# Editing a nanobody against a molybdate transport regulatory protein

The target is a molybdate transport system regulatory protein from Bacteroidota, possibly just one domain of it.

Target sequence: MNTLKGTINSLTISGNLTLIGIKVGHINMSAIVIDTPKTAPYLTVENSISVIFKETEVILAKGNTDLISMRNKIKGVIEKIISEELLSKIIIKSSVGNITSIITTNAVKQLELKIGDEVTAMIKTNEIMLSE

Starting nanobody, numbered sequentially rather than by an antibody scheme: QVQLQESGGGLVQAGGSLRLSCAASEHTDSILSLGWFRQAPGKEREFVAAILRNSGVTYYADSVKGRFTISRDNAKRTQYLQMSSLKPEDTAVYYCAAGLRATIGPSPSFYDYWGQGTQVTVSS

Structure prediction before any mutation:
């Protein structure tokens, strides 16, 4: 599990869905939940929050990400690659902390990922979990 | 083309109360968030309070929690800021704001329309 610390800075409510804007260091992240401030009182602007997401849900890109429908994008540099036969663990150093992505070892080979590469870690808004 | 019209500002003694009103022009069904900001002389505009029109969810700046209450009357297309236990530091021009999205938060960028402001002066 990846865990980052942030602060809720906006809530956009539509029916039983809430789009949550979160300030994490200097970057903005977004989460979408099937809850509202009335059903989940922790959804309060200025609350400190943990932003949690699975290592398997972190998508990596080399190069331009402007044409991908992912909203959460964290730029960083590959610090470590730990490859097993089928899966590889990629550790990325970023301005908001280390981020771990688990992708197939074939994807590492196809993308030619190496230590020192600049990458963008991407996470969909619906794969973000929030904890007080 | 929404026009916001504030009223209810004035001079009040410390500890007193005022109610600010903000009326929106006709055909405001697209307005989904309502708010108040204030600006004291020599200071940046600061967030005071907001309410979502449909759900009634509210958010207040820490400096006004427990003293100010935001509300709305959707039938009259009017929002209100009830101010109680007023302090000299509440002296400012108060601006009514309205947004096209059901977004609540302290940034002015969440709001699309702004009133001209009404002066509130709290004397010692």
């Amino acid at each position: 599990m990846n865990t980052l610390k942030g602060t809720i800075n906006s809530l956009t409510i539509s029916g039983n869905l809430t789009l949550i804007g979160i300030k994490v260091g200097h970057i903005n992240m977004s989460a979408i939940v099937i809850d509202t401030p009335k059903t989940a009182p922790y959804l309060t602007v200025e609350n400190s929050i943990s932003v949690i997401f699975k290592e398997t849900e972190v998508i990596l890109a080399k190069g331009n990400t402007d044409l991908i429908s992912m909203r959460n994008k964290i730029k960083g540099v590959i610090e470590k690659i730990i490859s097993e036969e089928l899966l590889s663990k990629i550790i990325i150093k970023s301005s908001v902390g280390n981020i771990t992505s688990i992708i197939t070892t074939n994807a590492v080979k196809q993308l030619e990922l190496k230590i020192g590469d600049e990458v963008t870690a991407m996470i969909k808004t619906n794969e973000i979990m929030l904890s007080e | 083309q929404v026009q916001l019209q504030e009223s209810g500002g004035g001079l009040v003694q410390a500890g007193g109360s005022l109610r600010l009103s903000c009326a929106a022009s006709e055909h405001t069904d697209s307005i989904l968030s309502l708010g108040w900001f204030r600006q004291a002389p020599g200071k940046e505009r600061e967030f005071v309070a907001a309410i979502l029109r449909n759900s009634g969810v509210t958010y207040y700046a820490d400096s006004v929690k427990g003293r100010f209450t935001i509300s709305r009357d959707n039938a009259k297309r009017t929002q209100y800021l009830q101010m109680s236990s007023l302090k000299p530091e509440d002296t400012a021009v108060y601006y009514c704001a309205a947004g096209l999205r059901a977004t609540i938060g302290p940034s002015p960028s969440f709001y699309d329309y702004w009133g001209q402001g009404t002066q509130v002066t709290v004397s010692s």

Every effect described here rests on a model's assessment of a predicted complex, so structures and outcomes alike are computed, not measured.

## 1. Tyr59 to Phe, Ile104 to Glu

If we build a variant with Tyr59 to Phe and Ile104 to Glu, does it outbind the starting design? Probably not; it is predicted to fall short.

The binder's Tyr59, in CDR2, lies against target Val45 and Glu46 and hydrogen-bonds to the latter. Its Ile104, in CDR3, rests on target Leu11 and shares a backbone hydrogen bond with it. The variant has no reliable pose. Phe lacks the hydroxyl, and Glu brings charge to a greasy contact, so either could be responsible.

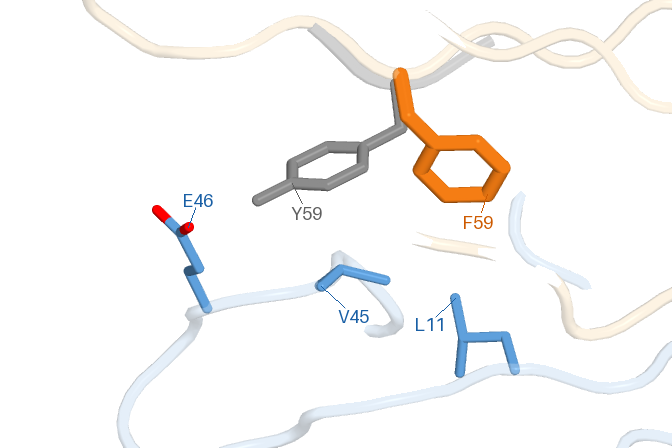
Tyr59 to Phe, overlaid on the earlier pose, with the old side chain gray, the new one orange and target Leu11, Val45 and Glu46 blue. Throughout, dashed lines are the polar contacts of just the one model drawn; the text counts only contacts that most of the models share.

## 2. Leu52 to Phe

Is the binder with Leu52 to Phe predicted to be weaker or stronger? Weaker.

Leu52, in CDR2, makes a hydrophobic contact with target Ile13. Phe is hydrophobic too, yet the model can no longer place the binder with confidence. Perhaps the larger, rigid ring suits this space less well. The starting sequence remains our working design.

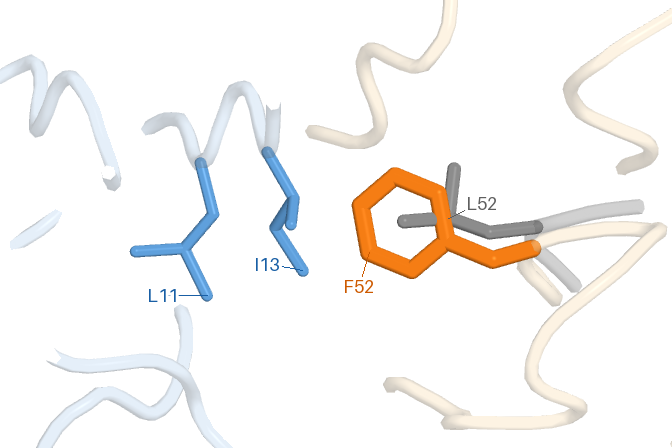
Leu52 to Phe beside target Leu11 and Ile13.

## 3. Ser55 to Glu, Arg101 to Gln

What would you anticipate from Ser55 to Glu together with Arg101 to Gln? A large improvement in predicted binding.

In CDR2, Ser55 has a backbone hydrogen bond to target Lys38, whereas Glu55 leans on Ile13 instead. In CDR3, Arg101 has no lasting contact, and Gln101 only grazes target Thr12. These modest changes hardly explain so large a gain. Both edits make the binder more negative, which might help near Lys38, but no salt bridge appears and neither edit can be credited alone. Both enter the working design.

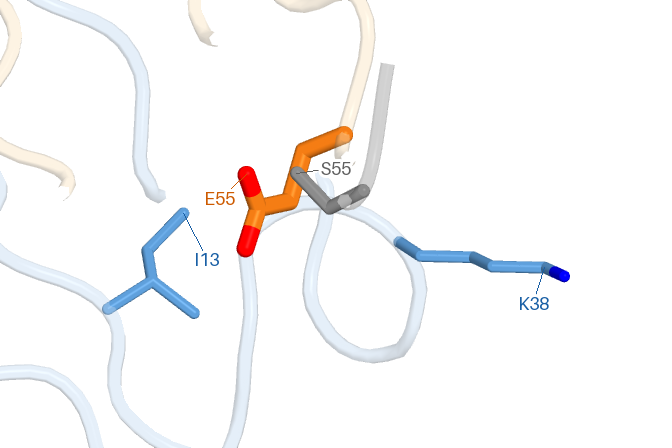
Ser55 to Glu with target Ile13 and Lys38.

## 4. Thr103 to Gly, Gly105 to Tyr

Would a variant with Thr103 to Gly and Gly105 to Tyr beat the working design? Probably not; its predicted binding is far worse.

Thr103, in CDR3, both hydrogen-bonds to target Thr12 and sits against it, while Gly105 brushes target Asn9 and Ser10. After the edits, no dependable pose emerges. One removes an engaged side chain, and the other adds a ring where there may be little room. Either could unsettle the loop.

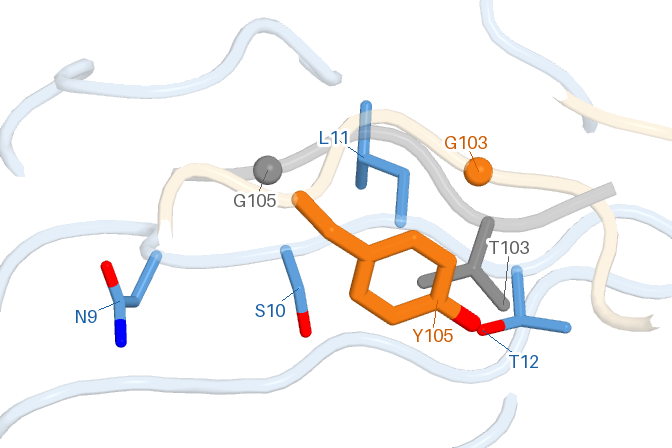
Gly105 to Tyr and Thr103 to Gly, overlaid on the earlier pose, along target Asn9 to Thr12.

## 5. Tyr59 to Lys, Thr103 to Ser

With Tyr59 to Lys and Thr103 to Ser, is modelled binding weaker or stronger? Weaker.

The new contacts look attractive. Lys59 forms a salt bridge with target Glu46, hydrogen-bonds to Asn9 and still touches Val45. Ser103 keeps both interactions with Thr12, and the binder's Pro106 settles against Asn9. However, the tyrosine's packing on Glu46 is gone, as is the threonine's methyl group. Flexible side chains may hold this surface less well, and an exposed salt bridge often pays little.

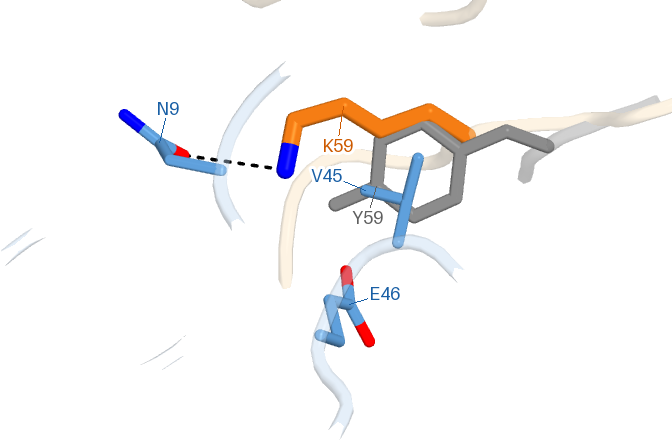
Tyr59 to Lys among target Asn9, Val45 and Glu46.

## 6. Ile104 to Leu, Phe110 to His

Suppose we try Ile104 to Leu and Phe110 to His: what happens to predicted binding? Essentially nothing changes.

Leu104 keeps the backbone hydrogen bond to target Leu11, while its side chain moves from Leu11 to Val45, exchanging one hydrophobic partner for another. Later in CDR3, Phe110 lies against target Ser10, which His110 only skims. Both positions seem to allow some latitude, although opposite effects could be cancelling. The working design stays as it is.

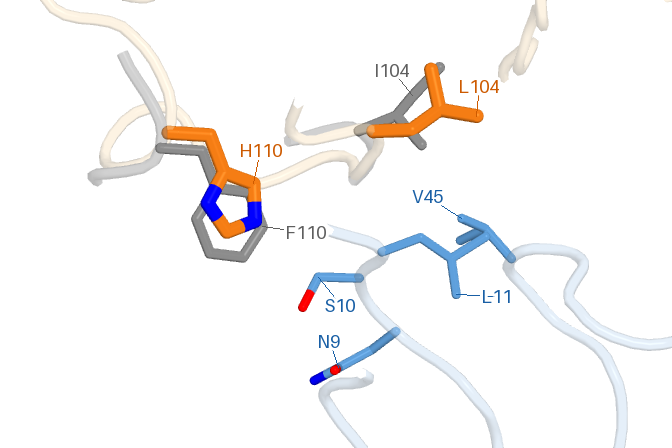
Ile104 to Leu and Phe110 to His near target Asn9, Ser10, Leu11 and Val45.

## 7. Leu52 to Phe, Phe110 to Pro

Can Leu52 to Phe, paired with Phe110 to Pro, outdo the working design? Probably not; the prediction is for weaker binding.

Phe52 now reaches target Leu11 as well as Ile13, but Pro110 gives up the Ser10 contact. The binder's Ile104 shifts from Leu11 to Val45, its Val57 picks up Lys38, and its Tyr59 picks up Thr44. Extra contacts, then, need not mean a better design. Phe52 has already fared poorly alone, though proline may add a cost by constraining CDR3.

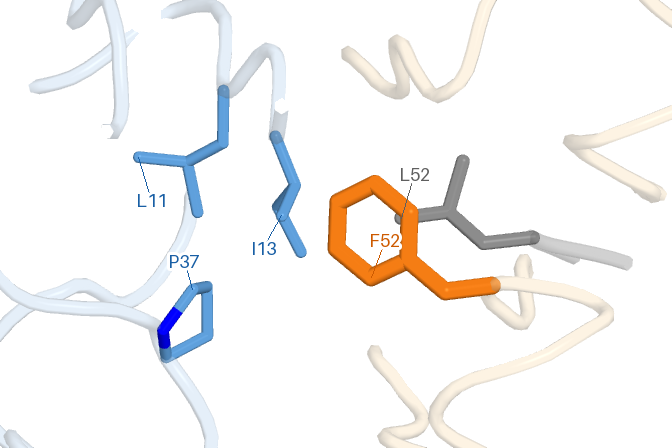
Leu52 to Phe with target Leu11, Ile13 and Pro37.

## 8. Pro106 to Leu

Should we expect Pro106 to Leu to weaken binding or strengthen it? The model expects it to weaken.

Pro106, in CDR3, only just reaches target Asn9. Leu106 makes a backbone hydrogen bond to that residue and presses against Asn9, Val45 and Glu46. Its neighbors rearrange, however: Tyr59 trades packing on Glu46 for Thr44, Ile104 trades Leu11 for Val45, and Glu55 leaves Ile13. The leucine may compete with Tyr59 for space, or the loop may miss proline's stiffness.

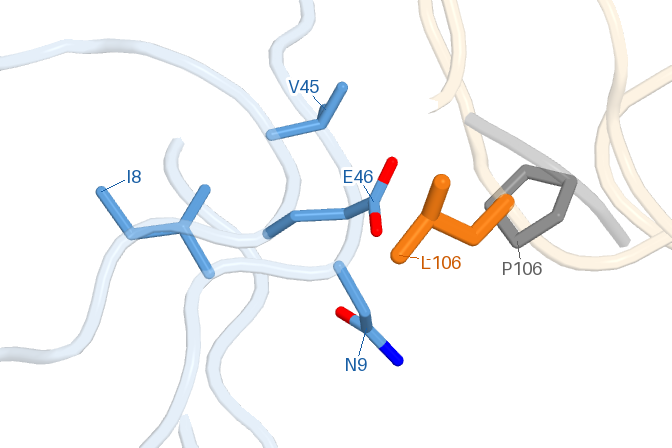
Pro106 to Leu near target Ile8, Asn9, Val45 and Glu46.

## 9. Val57 to Ile

What outcome would you forecast for Val57 to Ile? An improvement in modelled binding.

Val57, in CDR2, rests on Pro37 in a target loop, and Ile57 does the same. Its extra carbon plausibly covers the nonpolar proline ring better while keeping valine's branched shape. Glu55 loses its contact with Ile13, which suggests that this contact is dispensable. Ile57 joins the working design.

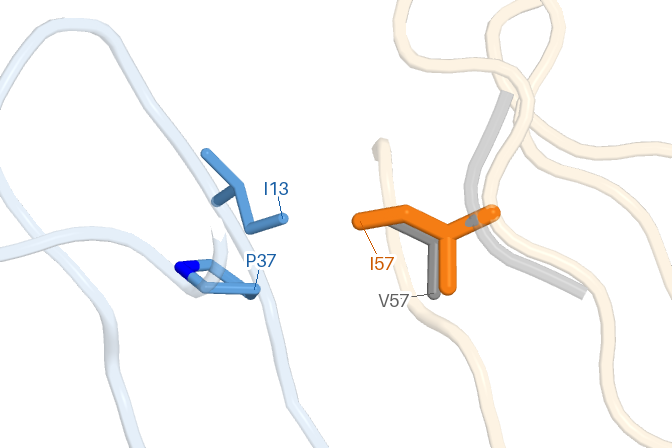
Val57 to Ile beside target Ile13 and Pro37.

## 10. Ile104 to Gly, Gly105 to Arg

If a variant carries Ile104 to Gly and Gly105 to Arg, does it bind better than the working design? Most likely not; it is predicted to fall far behind.

The model finds no trustworthy arrangement. Gly104 has no side chain to lay on target Leu11, and its flexibility may loosen the backbone hydrogen bond there. Arg105 introduces bulk and charge where glycine lightly meets Asn9 and Ser10. We cannot separate the two effects.

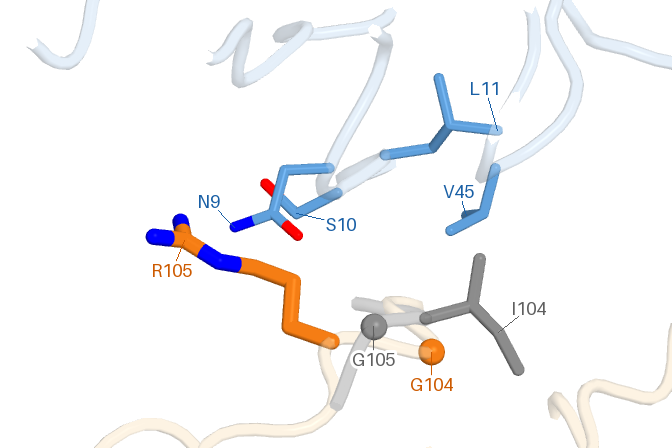
Ile104 to Gly and Gly105 to Arg, overlaid on the earlier pose, near target Asn9, Ser10, Leu11 and Val45.

## 11. Tyr59 to Glu

Weaker or stronger, by prediction: the binder with Tyr59 to Glu? Much weaker.

This edit isolates position 59, and it is enough to leave the pose uncertain. Glu removes the ring that covers target Val45 and Glu46, and replaces a hydrogen-bond donor with a negative charge. Repulsion from Glu46 probably compounds the lost packing, especially as the binder's framework Asp62 is already close to that residue in the starting design.

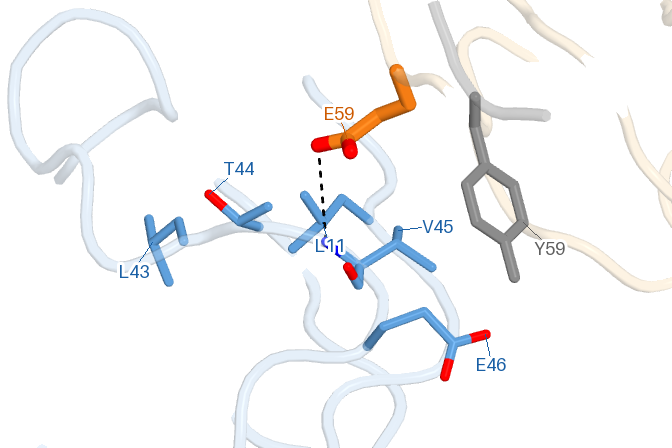
Tyr59 to Glu with target Leu11 and Leu43 to Glu46.

## 12. Tyr59 to Phe, Thr103 to Leu

What would you expect on combining Tyr59 to Phe with Thr103 to Leu? A steep decline in predicted binding.

Both edits remove a hydroxyl from a residue that hydrogen-bonds to the target, Tyr59 to Glu46 and Thr103 to Thr12. No convincing pose results. Nonpolar bulk seems a poor substitute beside these polar partners, although the pairing hides which loss matters more.

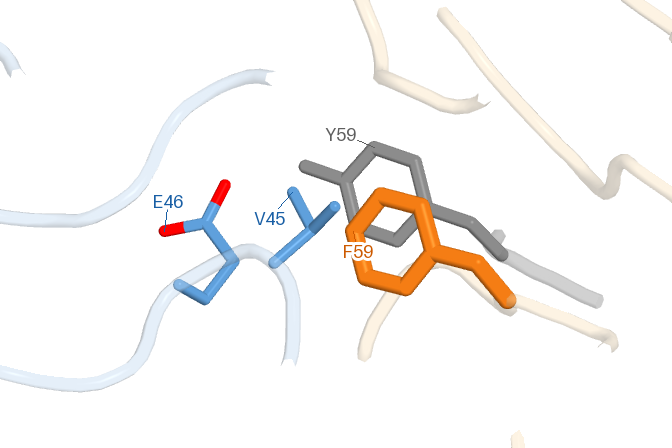
Tyr59 to Phe beside target Val45 and Glu46.

## 13. Thr103 to Pro

Would the variant with Thr103 to Pro surpass the working design? Probably not; its computed binding is far poorer.

This edit alone leaves the model unsure where the binder sits. Proline cannot reproduce threonine's hydroxyl bond to target Thr12, and it restricts the backbone. That could matter greatly here, because the flanking Ala102 and Ile104 pair through their backbones with target Ile13 and Leu11, much like adjacent strands in a sheet.

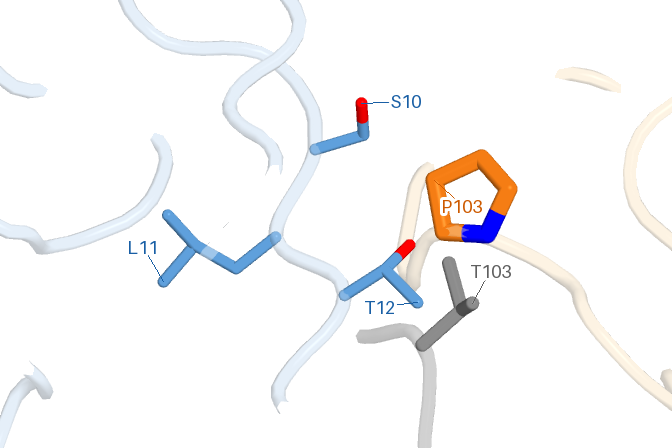
Thr103 to Pro opposite target Ser10, Leu11 and Thr12.

## 14. Tyr59 to Arg, Ile104 to Leu

Do Tyr59 to Arg and Ile104 to Leu give a weaker or a stronger binder in the model? A much weaker one.

With no reliable pose, we cannot tell whether the contacts with target Val45, Glu46 and Leu11 survive. Leu104 appears in an earlier variant that holds level, so suspicion falls more on Arg59, without proof. As with lysine, a charge complementary to Glu46 seems insufficient to replace the tyrosine.

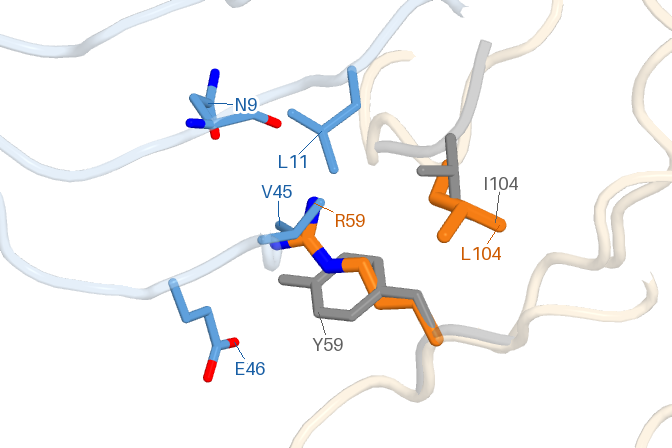
Tyr59 to Arg and Ile104 to Leu, overlaid on the earlier pose, near target Asn9, Leu11, Val45 and Glu46.

## 15. Gly105 to Val, Pro106 to Asn

If you tried Gly105 to Val with Pro106 to Asn, what would you anticipate? A large drop in predicted binding.

The original residues touch the target only lightly, Gly105 at Asn9 and Ser10, and Pro106 at Asn9. Yet replacing them leaves no well-defined complex. Their job may be to shape the loop, since glycine permits backbone angles that valine resists and proline holds a bend in place.

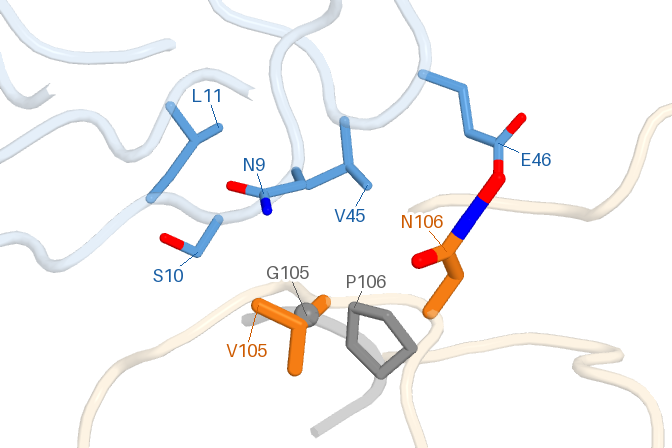
Gly105 to Val and Pro106 to Asn near target Asn9 to Leu11, Val45 and Glu46.

## 16. Asn54 to Asp, Tyr111 to Phe

Would a variant with Asn54 to Asp and Tyr111 to Phe beat the working design? Most likely, yes; it is predicted to bind better.

Neither position 54 in CDR2 nor position 111 in CDR3 keeps a consistent target contact, before or after, so contacts do not explain the gain. Altered charge or loop conformation might contribute. Both edits are carried forward.

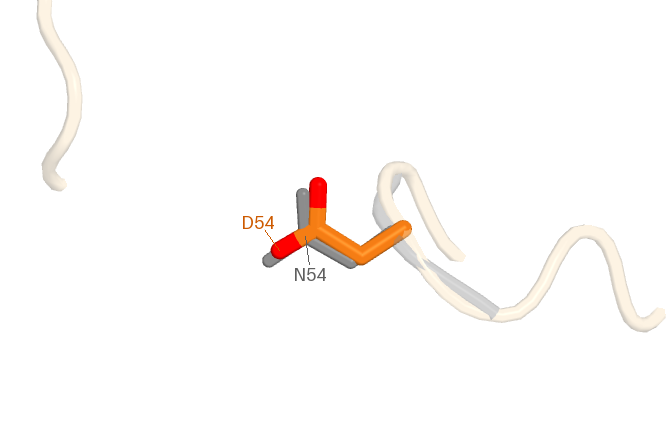
Asn54 to Asp, with no target residue close enough to be drawn.

## What does this target want?

The best design overall carries Asn54 to Asp, Ser55 to Glu, Val57 to Ile, Arg101 to Gln and Tyr111 to Phe. It is predicted to bind far better than the start, with moderate confidence in its interface.

Final sequence: QVQLQESGGGLVQAGGSLRLSCAASEHTDSILSLGWFRQAPGKEREFVAAILRDEGITYYADSVKGRFTISRDNAKRTQYLQMSSLKPEDTAVYYCAAGLQATIGPSPSFFDYWGQGTQVTVSS

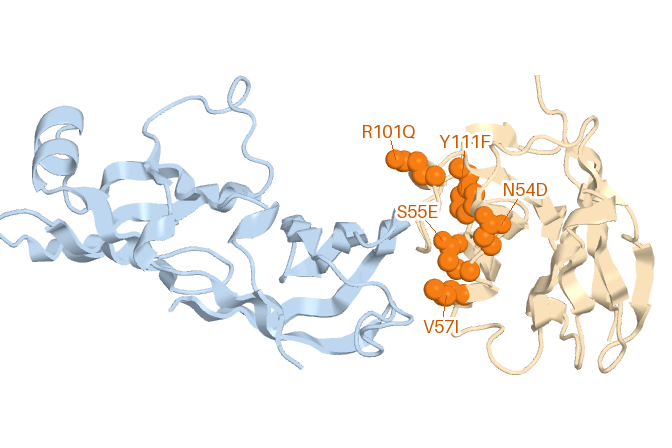
The final complex, with the target pale blue, the binder pale orange and the changed side chains as orange spheres.

The predictions favor a CDR3 that runs along the target's strand, with backbone hydrogen bonds from Ala102 to Ile13 and from Ile104 to Leu11. They favor threonine at binder position 103, facing Thr12, and a branched hydrophobic residue at 104. Gly105 and Pro106 appear best left alone. Phe110 lies against Ser10, although histidine may serve there.

In CDR2, they favor isoleucine at 57 against target Pro37, leucine over phenylalanine at 52, and tyrosine at 59, offering a ring to Val45 and a hydroxyl to Glu46. The more negative residues at 54, 55 and 101, along with Phe111, belong to improved pairs, but their individual worth is unknown.

What the predictions discourage is a charged residue at 59, proline or loss of the hydroxyl at 103, bulk at 105, and extra contacts gained by displacing those already in place.